The starting design is a 64-residue minibinder that lays two helices against a thioredoxin-dependent peroxiredoxin from Rhodobacterales.

Target: MSNKLTVGNQFPNFKLEASNDKYITNKSFQKEITIVFIYPKNNTGGCTKECIEFSNLVQDFKIFNAEVFGLSKDPIISHKKFIEKNNLKITLISDPNLELIPAVGAWVKKMMYGKEYMGSERTTLMLYNNKITHIWRKVKVNGHAEEVLKACQSAFNKGNN

Starting binder: QESEREQVERQVRYAREMLEMTRRQLREAERRGGSAPRLERIRKNVRYLAGELQEAQERLRALQ

The two are predicted to dock like this:
């Protein structure tokens, strides 16, 4: 029986290479709050915009004791070129073998030209100490990074209660 | 499109505002006799935000 991840679940165990030349695990998260945004593919218009918008807010997230990771199935060499081309300030996690993207419920049926295929759904998860507190599925890029930042600020403030 | 200077100015403002709010929350918790774990959590956040404010101010100075 397969259950989709929901708020309150622990983030799945994983070990994946990231663009900072390190392996990242769910135990490698250094801040109280972790943002993982999942996007379909490097070098496409919407994905590039999303990565740039999160990248411009990395230091804002840090103020609220949060770190931000992007996640796609692209290989590491593609991530590094994508970062250099767009001057991105975020760490991108590579999932070429689809170990994590399906585990968070972001590997879904899509329709193109009347045909079904499997692909990545634009999804963002916010974690507090490895526990999922927010999930955004079927994300529309416009305004999203700012929306996540506001949720992050609220979570930081609630931590003082 | 927002410039690097504008981004850093926003970060200073956010850090300053959050630090002031968190210091106020700490004072309130101390007055009300908050639990030791809660007080220490808020104190940790005050220290964190003070560090973030200092770092943001340094970045702003580096752009001038």
């Amino acid at each position: 029986m397969s259950n989709k991840l929901t708020v309150g679940n622990q983030f799945p165990n994983f070990k994946l290479e990231a663009s900072n030349d390190k392996y990242i695990t769910n135990k490698s998260f250094q801040k109280e709050i972790t943002i993982v945004f999942i996007y379909p593919k490097n070098n496409t218009g919407g994905c590039t915009k999303e990565c740039i918008e999160f990248s411009n807010l990395v230091q804002d997230f840090k103020i609220f004791n949060a770190e931000v990771f992007g996640l796609s199935k692209d290989p590491i060499i593609s991530h590094k070129k994508f970062i250099e081309k767009n001057n991105l300030k975020i760490t991108l996690i590579s999932d070429p073998n689809l170990e994590l993207i399906p585990a968070v419920g972001a590997w879904v049926k899509k329709m193109m030209y009347g045909k079904e295929y499997m692909g990545s759904e634009r999804t963002t998860l916010m974690l507090y100490n490895n526990k999922i507190t927010h999930i955004w599925r079927k994300v529309k890029v416009n305004g999203h990074a700012e929306e996540v930042l506001k949720a992050c600020q609220s979570a930081f403030n609630k931590g003082n209660n | 499109q927002e410039s690097e200077r504008e981004q850093v100015e926003r970060q200073v403002r956010y850090a300053r505002e959050m630090l002031e709010m968190t210091r106020r929350q700490l004072r309130e918790a101390e007055r009300r006799g908050g639990s030791a774990p809660r007080l220490e959590r808020i104190r940790k956040n005050v220290r964190y935000l003070a560090g973030e404010l200092q770092e943001a101010q340094e970045r702003l100075r580096a752009l001038q």

The binder's first helix runs from target Q59 and D60 across a hydrophobic patch formed by I63, F64 and F156. Its second helix shares that patch and meets target K62, and both reach N160 near the target's C-terminus. All structures and binding effects here are model predictions, so experiments could show something different. Each candidate is built on the incumbent, the best design so far.

The first candidate pairs A15G in the first helix with R59Q in the second. Binder A15 rests on target I63, and binder R59 on target Q59. When these substitutions are introduced, predicted binding declines. G15 only grazes I63, and the new glutamine finds no lasting partner. Glycine removes a packing methyl group and favors helices less than alanine, which may contribute.

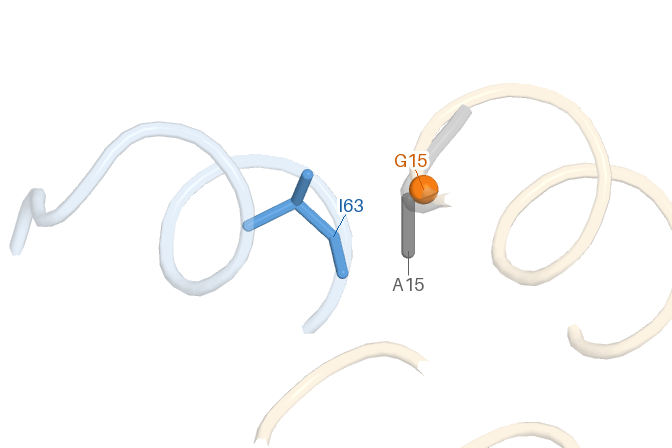
A15G beside target I63, with the old side chain gray, the new one orange and target residues blue. Dashes in these pictures mark polar contacts in a single prediction; the text goes by what most predictions agree on, which may be fewer bonds.

R10S and E55Q replace the binder's salt bridges to target D60 and K62, respectively. The predicted outcome, with the incumbent as the point of comparison, is a large loss. Q55 still hydrogen-bonds to K62, but S10 makes no stable contact, and binder Q11 also lets go of D60. Serine probably lacks the reach and charge to hold that carboxylate.

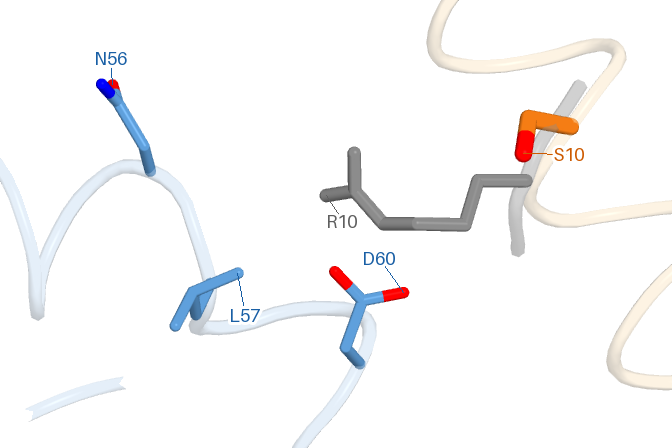
R10S with target N56, L57 and D60.

E52R and E55F replace both binder glutamates that pair with target K62. The modelled complex is likely far looser than the incumbent's. The binder adopts a different pose, with R52 bridging to target D60 and F55 left without a partner. Swapping the acids around a lysine for a positive charge and an aromatic ring may disfavor the original placement.

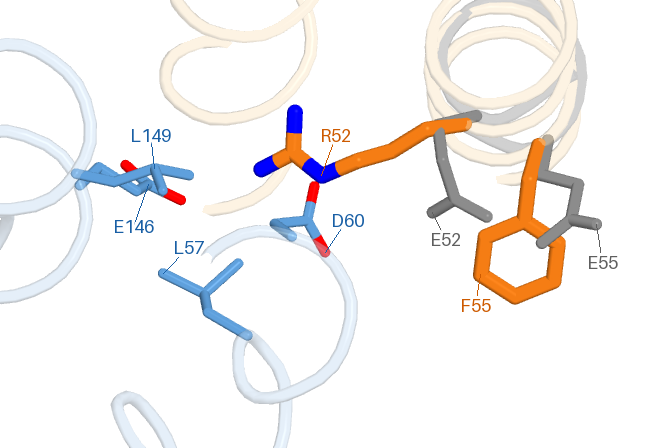
E52R and E55F with target L57, D60, E146 and L149, the old binder laid onto the new pose.

Y14R changes a tyrosine lying on target D60 and F64, while E52A removes a glutamate paired with target K62. This mutant is predicted to bind about as well as the incumbent, which stays. R14 forms a salt bridge with D60 and lies against I63 and F64, whereas A52 loses touch with the target. The effects could cancel, or both could be small.

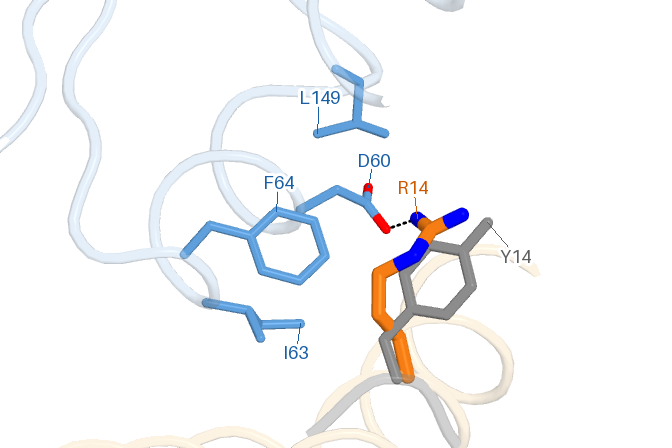
Y14R with target D60, I63, F64 and L149.

A15L enlarges the alanine on target I63, and E52Q neutralizes the glutamate at target K62. With both introduced, predicted binding falls sharply. L15 and Q52 still pack against those residues, but the salt bridge from position 52 is gone, and binder R10 and Q11 both release target D60. Leucine may be too bulky here, displacing the first helix.

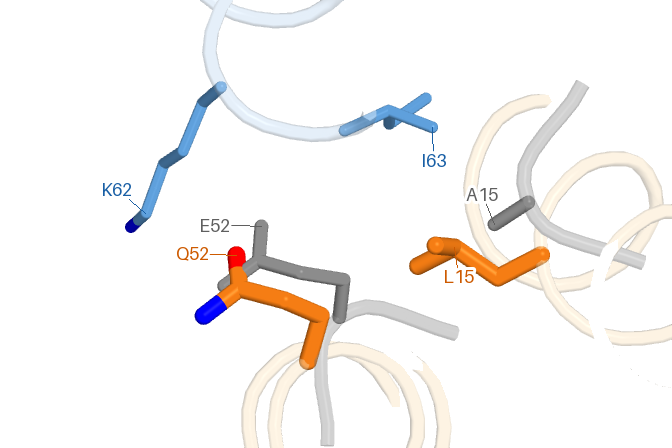
E52Q and A15L with target K62 and I63.

A15S puts a hydroxyl on the residue touching target I63. It comes with R38I, replacing a second-helix arginine that hydrogen-bonds to the backbone of target N160 and leans on N161. The computed outcome is a large loss. S15 scarcely meets I63, I38 makes no lasting contact, and binder R41 shifts toward target E32 and Y128. Serine likely suits a hydrophobic neighbor poorly, and isoleucine cannot supply arginine's hydrogen bond.

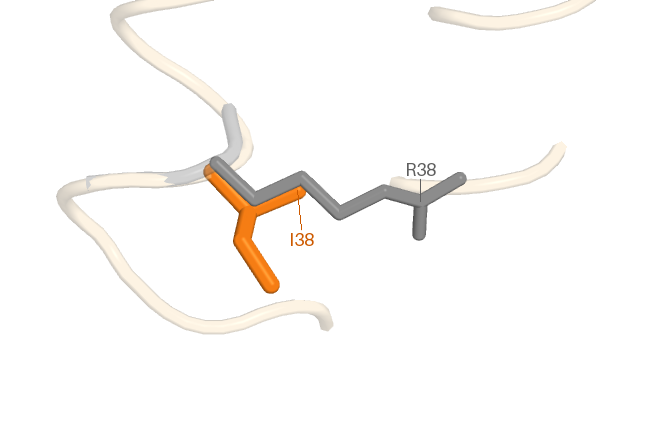
R38I, with the old binder laid onto the new pose and no target residue near enough to draw.

Q7I alters a binder residue that just brushes target N56. Its companion, Y48F, alters a tyrosine that hydrogen-bonds to the backbone of target K62 and rests on N65. The predicted complex is much looser than the incumbent's. I7 has no stable partner, and F48 keeps the N65 packing without the hydrogen bond. The missing hydroxyl is a plausible cause, though Q7I could share the blame.

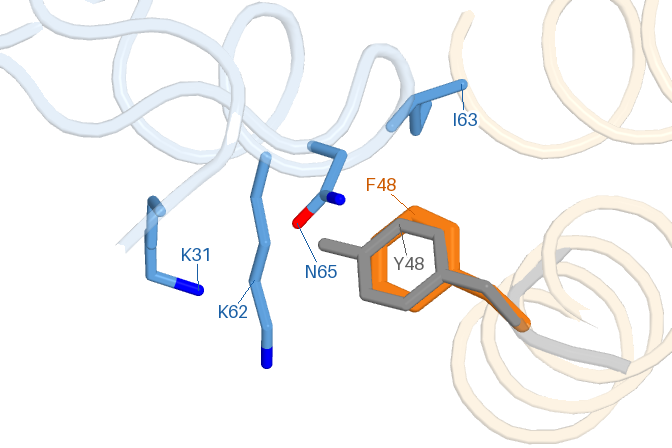
Y48F with target K31, K62, I63 and N65.

M18D and Q25D add acids to the first helix, where M18 sits on target F64, Q153 and F156, and Q25 hydrogen-bonds to target N160. By prediction, this mutant should bind far less avidly than the incumbent. No reliable pose emerges, so its contacts are unknown. Burying a short carboxylate against phenylalanines would probably be costly.

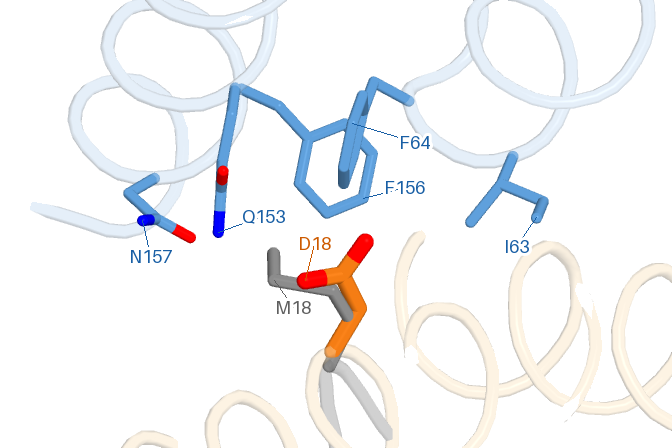
M18D with target I63, F64, Q153, F156 and N157, the variant laid onto the earlier design's pose.

L49M changes the second-helix leucine wedged against target I63 and F156, and R59Q again replaces the arginine on target Q59. When they are introduced, predicted binding drops steeply. The binder's placement becomes uncertain, so contacts cannot explain the result. Flexible methionine might fill this spot less well than a branched side chain.

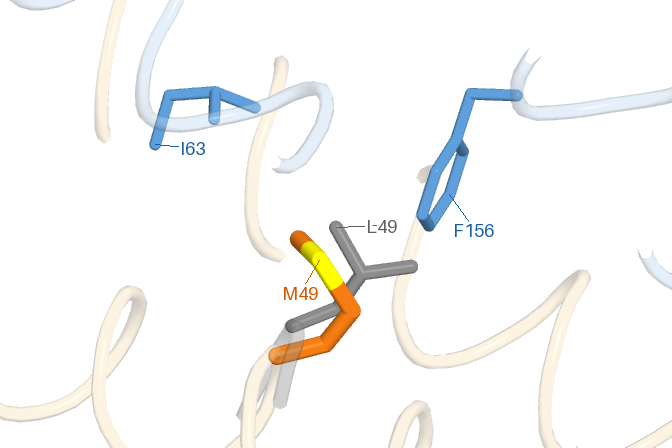
L49M with target I63 and F156.

I42S shrinks a binder residue packed on target N160, and Y48E replaces the tyrosine at target K62 and N65. The predicted outcome is a large loss. S42 loses contact, E48 only skims N65, and binder Q25 and R38 drop their hydrogen bonds to N160. The second helix seems to lose support in two places, despite new contacts from binder T22 and R41.

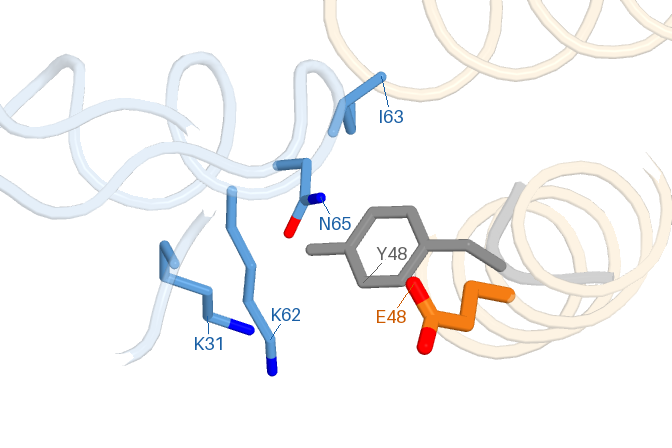
Y48E with target K31, K62, I63 and N65.

M18Q and L49I both alter the center of the interface, where M18 touches target F64, Q153 and F156, and L49 touches I63 and F156. The modelled complex is likely tighter than the incumbent's. Q18 still packs on both phenylalanines and adds hydrogen bonds to target Q153 and N157, while I49 keeps F156. Binder Q7 and R10 engage target N56, although Q11 releases D60 and I63. A neutral amide plausibly suits the polar rim of this hydrophobic patch, but neither substitution is tested alone. Both carry forward in the new incumbent.

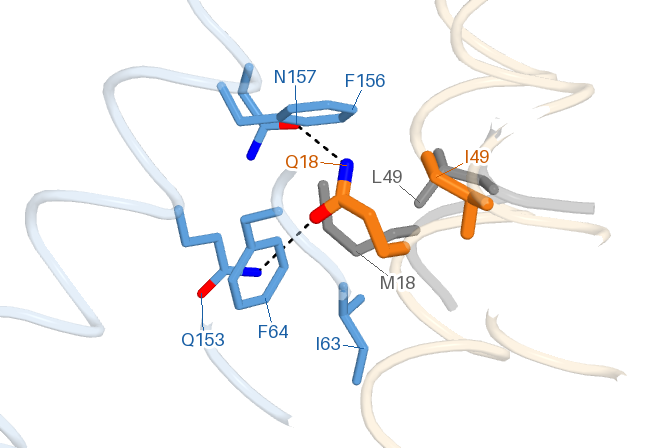
M18Q and L49I with target I63, F64, Q153, F156 and N157.

M21Q changes a binder methionine that grazes target N157, and R38V replaces the arginine holding target N160 and N161. This mutant is expected to bind less avidly than the incumbent. Q21 merely brushes target Q153, V38 has no stable contact, and binder Q18 slips off F156 and N157. As with isoleucine, a branched hydrocarbon at position 38 seems a poor stand-in for a long hydrogen-bond donor.

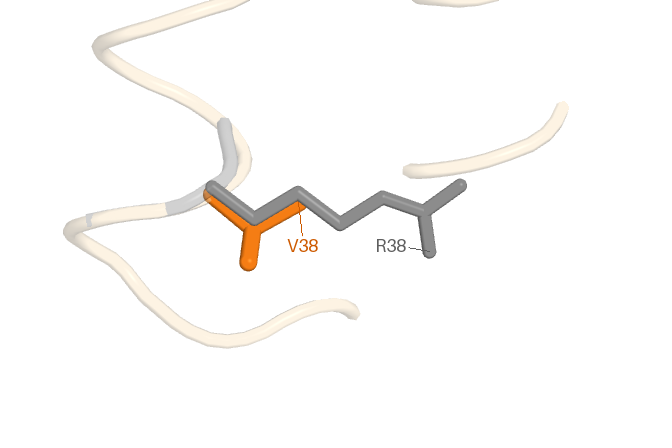
R38V, with the old binder laid onto the new pose and no target residue near enough to draw.

R10D reverses the charge of a residue that now bonds to target D60 and the N56 backbone, while R38Y replaces the arginine at target N160 and N161. With these in the incumbent, predicted binding declines severely. Neither new side chain holds the target, and binder Q18 again loses F156 and N157. Both ends of the interface give up an anchor, and D10 may also be repelled by D60.

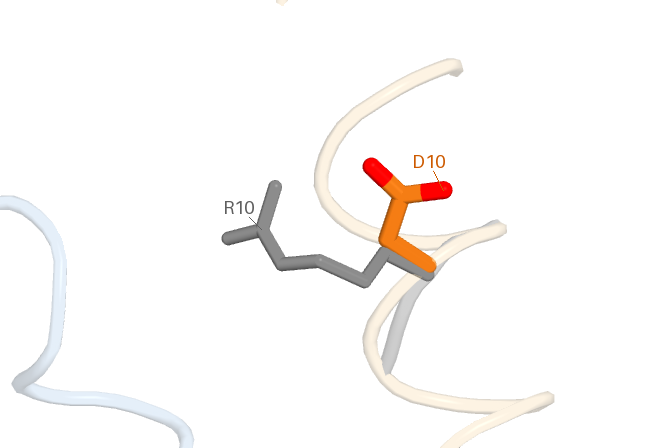
R10D, with the old binder laid onto the new pose and no target residue near enough to draw.

Y14R returns, this time with R41K. In the incumbent, Y14 rests on target D60, and R41 hydrogen-bonds to the backbone of target G159 and N161. The predicted outcome is a gain. R14 bridges to D60 and packs along I63 and F64, K41 turns to pair with target E32 and hydrogen-bond to Y128, and binder Q18 picks up I63. Arginine's hydrocarbon stem and charged tip appear to suit a spot where an acid borders hydrophobic residues. Still, Y14R made no net difference alongside E52A, so the credit belongs to the pair. Both join Q18 and I49 in the new incumbent.

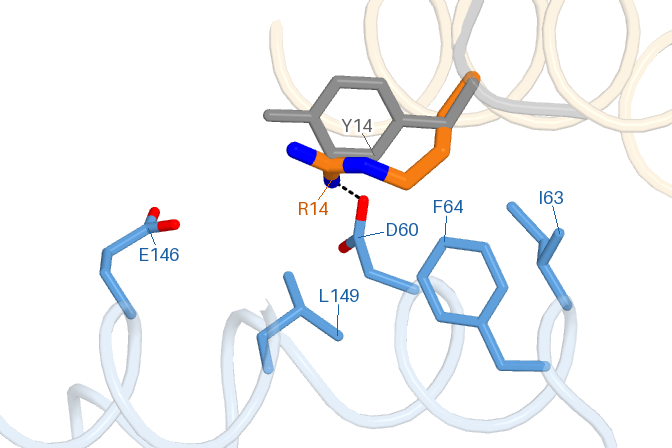
Y14R with target D60, I63, F64, E146 and L149.

E52R and R59E reverse the charges of the binder residues on target K62 and Q59, respectively. The predicted complex is about as tight as the incumbent's, and the incumbent stays. R52 only brushes K62 and I63, E59 has no partner, and binder E55 also loses its bridge to K62. These salt bridges may be worth little, perhaps because water competes for them. That weakens a purely electrostatic explanation for the earlier E52R and E55F result.

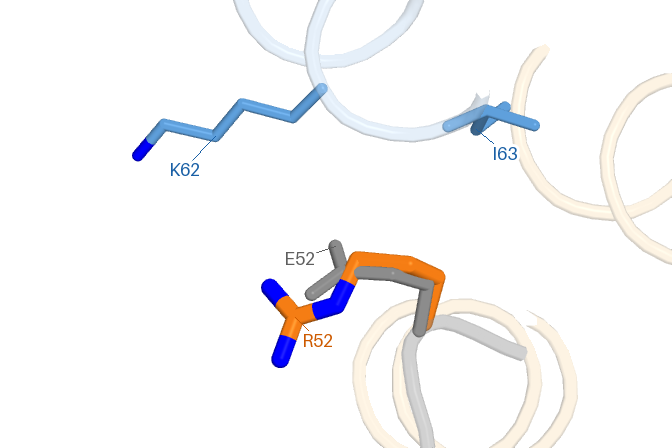
E52R with target K62 and I63.

R10K swaps the arginine at target N56 and D60 for lysine, and Q25T shortens a glutamine that hydrogen-bonds to target N160 and the N157 backbone. The mutant should, by prediction, bind less avidly than the incumbent. K10 makes no lasting contact, T25 hardly reaches N160, and binder K41 loses target Y128. Positive charge alone seems insufficient at position 10, and threonine is probably too short at 25.

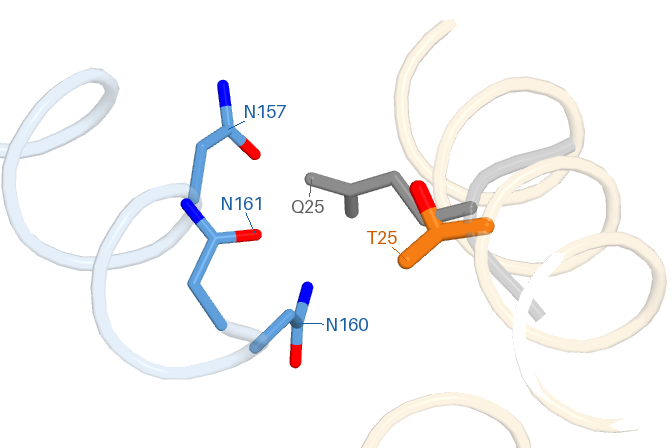
Q25T with target N157, N160 and N161.

Q7M and E52M put methionines in place of a glutamine hydrogen-bonded to target N56 and the glutamate paired with target K62. When they are introduced, predicted binding holds steady, and the incumbent is kept. Both methionines retain the packing, while the N56 hydrogen bond and the K62 bridges from positions 52 and 55 disappear. Those polar contacts look dispensable, at least with packing preserved.

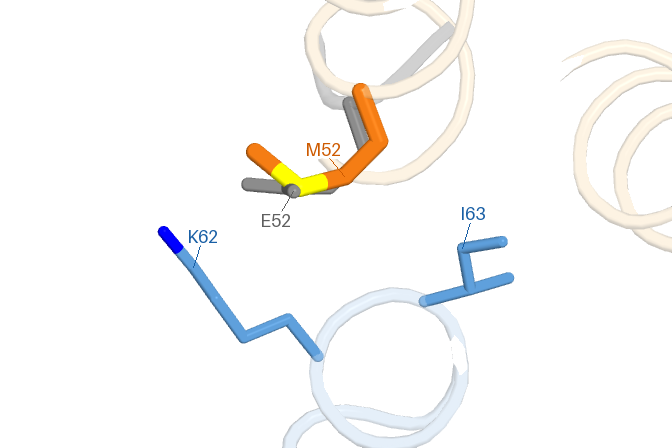
E52M with target K62 and I63.

R14E and Q18E place acids where R14 meets target D60, I63 and F64, and where Q18 spans the hydrophobic patch and bonds to target Q153 and N157. The computed outcome is a large loss, with no dependable pose. E14 would likely repel D60, and E18 would bury a charge while giving up glutamine's hydrogen-bond donor.

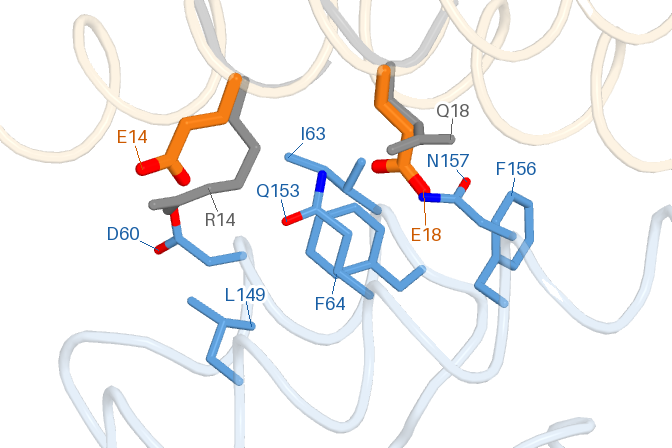
Q18E and R14E with target D60, I63, F64, L149, Q153, F156 and N157, the variant laid onto the earlier design's pose.

The best design overall carries Y14R, M18Q, R41K and L49I. It is predicted to bind better than the start, with a confidently modelled interface.

Final binder: QESEREQVERQVRRAREQLEMTRRQLREAERRGGSAPRLEKIRKNVRYIAGELQEAQERLRALQ

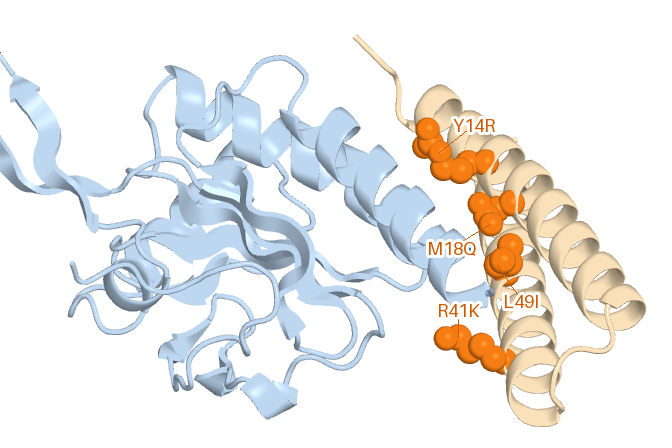
The whole final complex, with the target pale blue, the binder pale orange and side chains that differ from the start as orange spheres.

The predictions favor a binder that covers target I63, F64 and F156 and secures the polar residues around them, though paired substitutions leave each position's share uncertain. Over the patch, they favor a small alanine at binder position 15, a neutral glutamine at 18 that also reaches target Q153 and N157, and a branched hydrophobe at 49. Target D60 is best served by arginines at binder positions 10 and 14. Toward target N160, the favored set is Q25, R38 and I42, with N45 also making contact but never varied. Binder K41 suits target E32 and Y128, and Y48 offers its hydroxyl to the target K62 backbone. Binder positions 52 and 59 look more forgiving, as does methionine at 7.

The predictions weigh against acids at binder positions 10, 14 and 18, glycine, serine or leucine at 15, and replacing R10, Q25, R38 or Y48 with side chains that cannot keep their hydrogen bonds.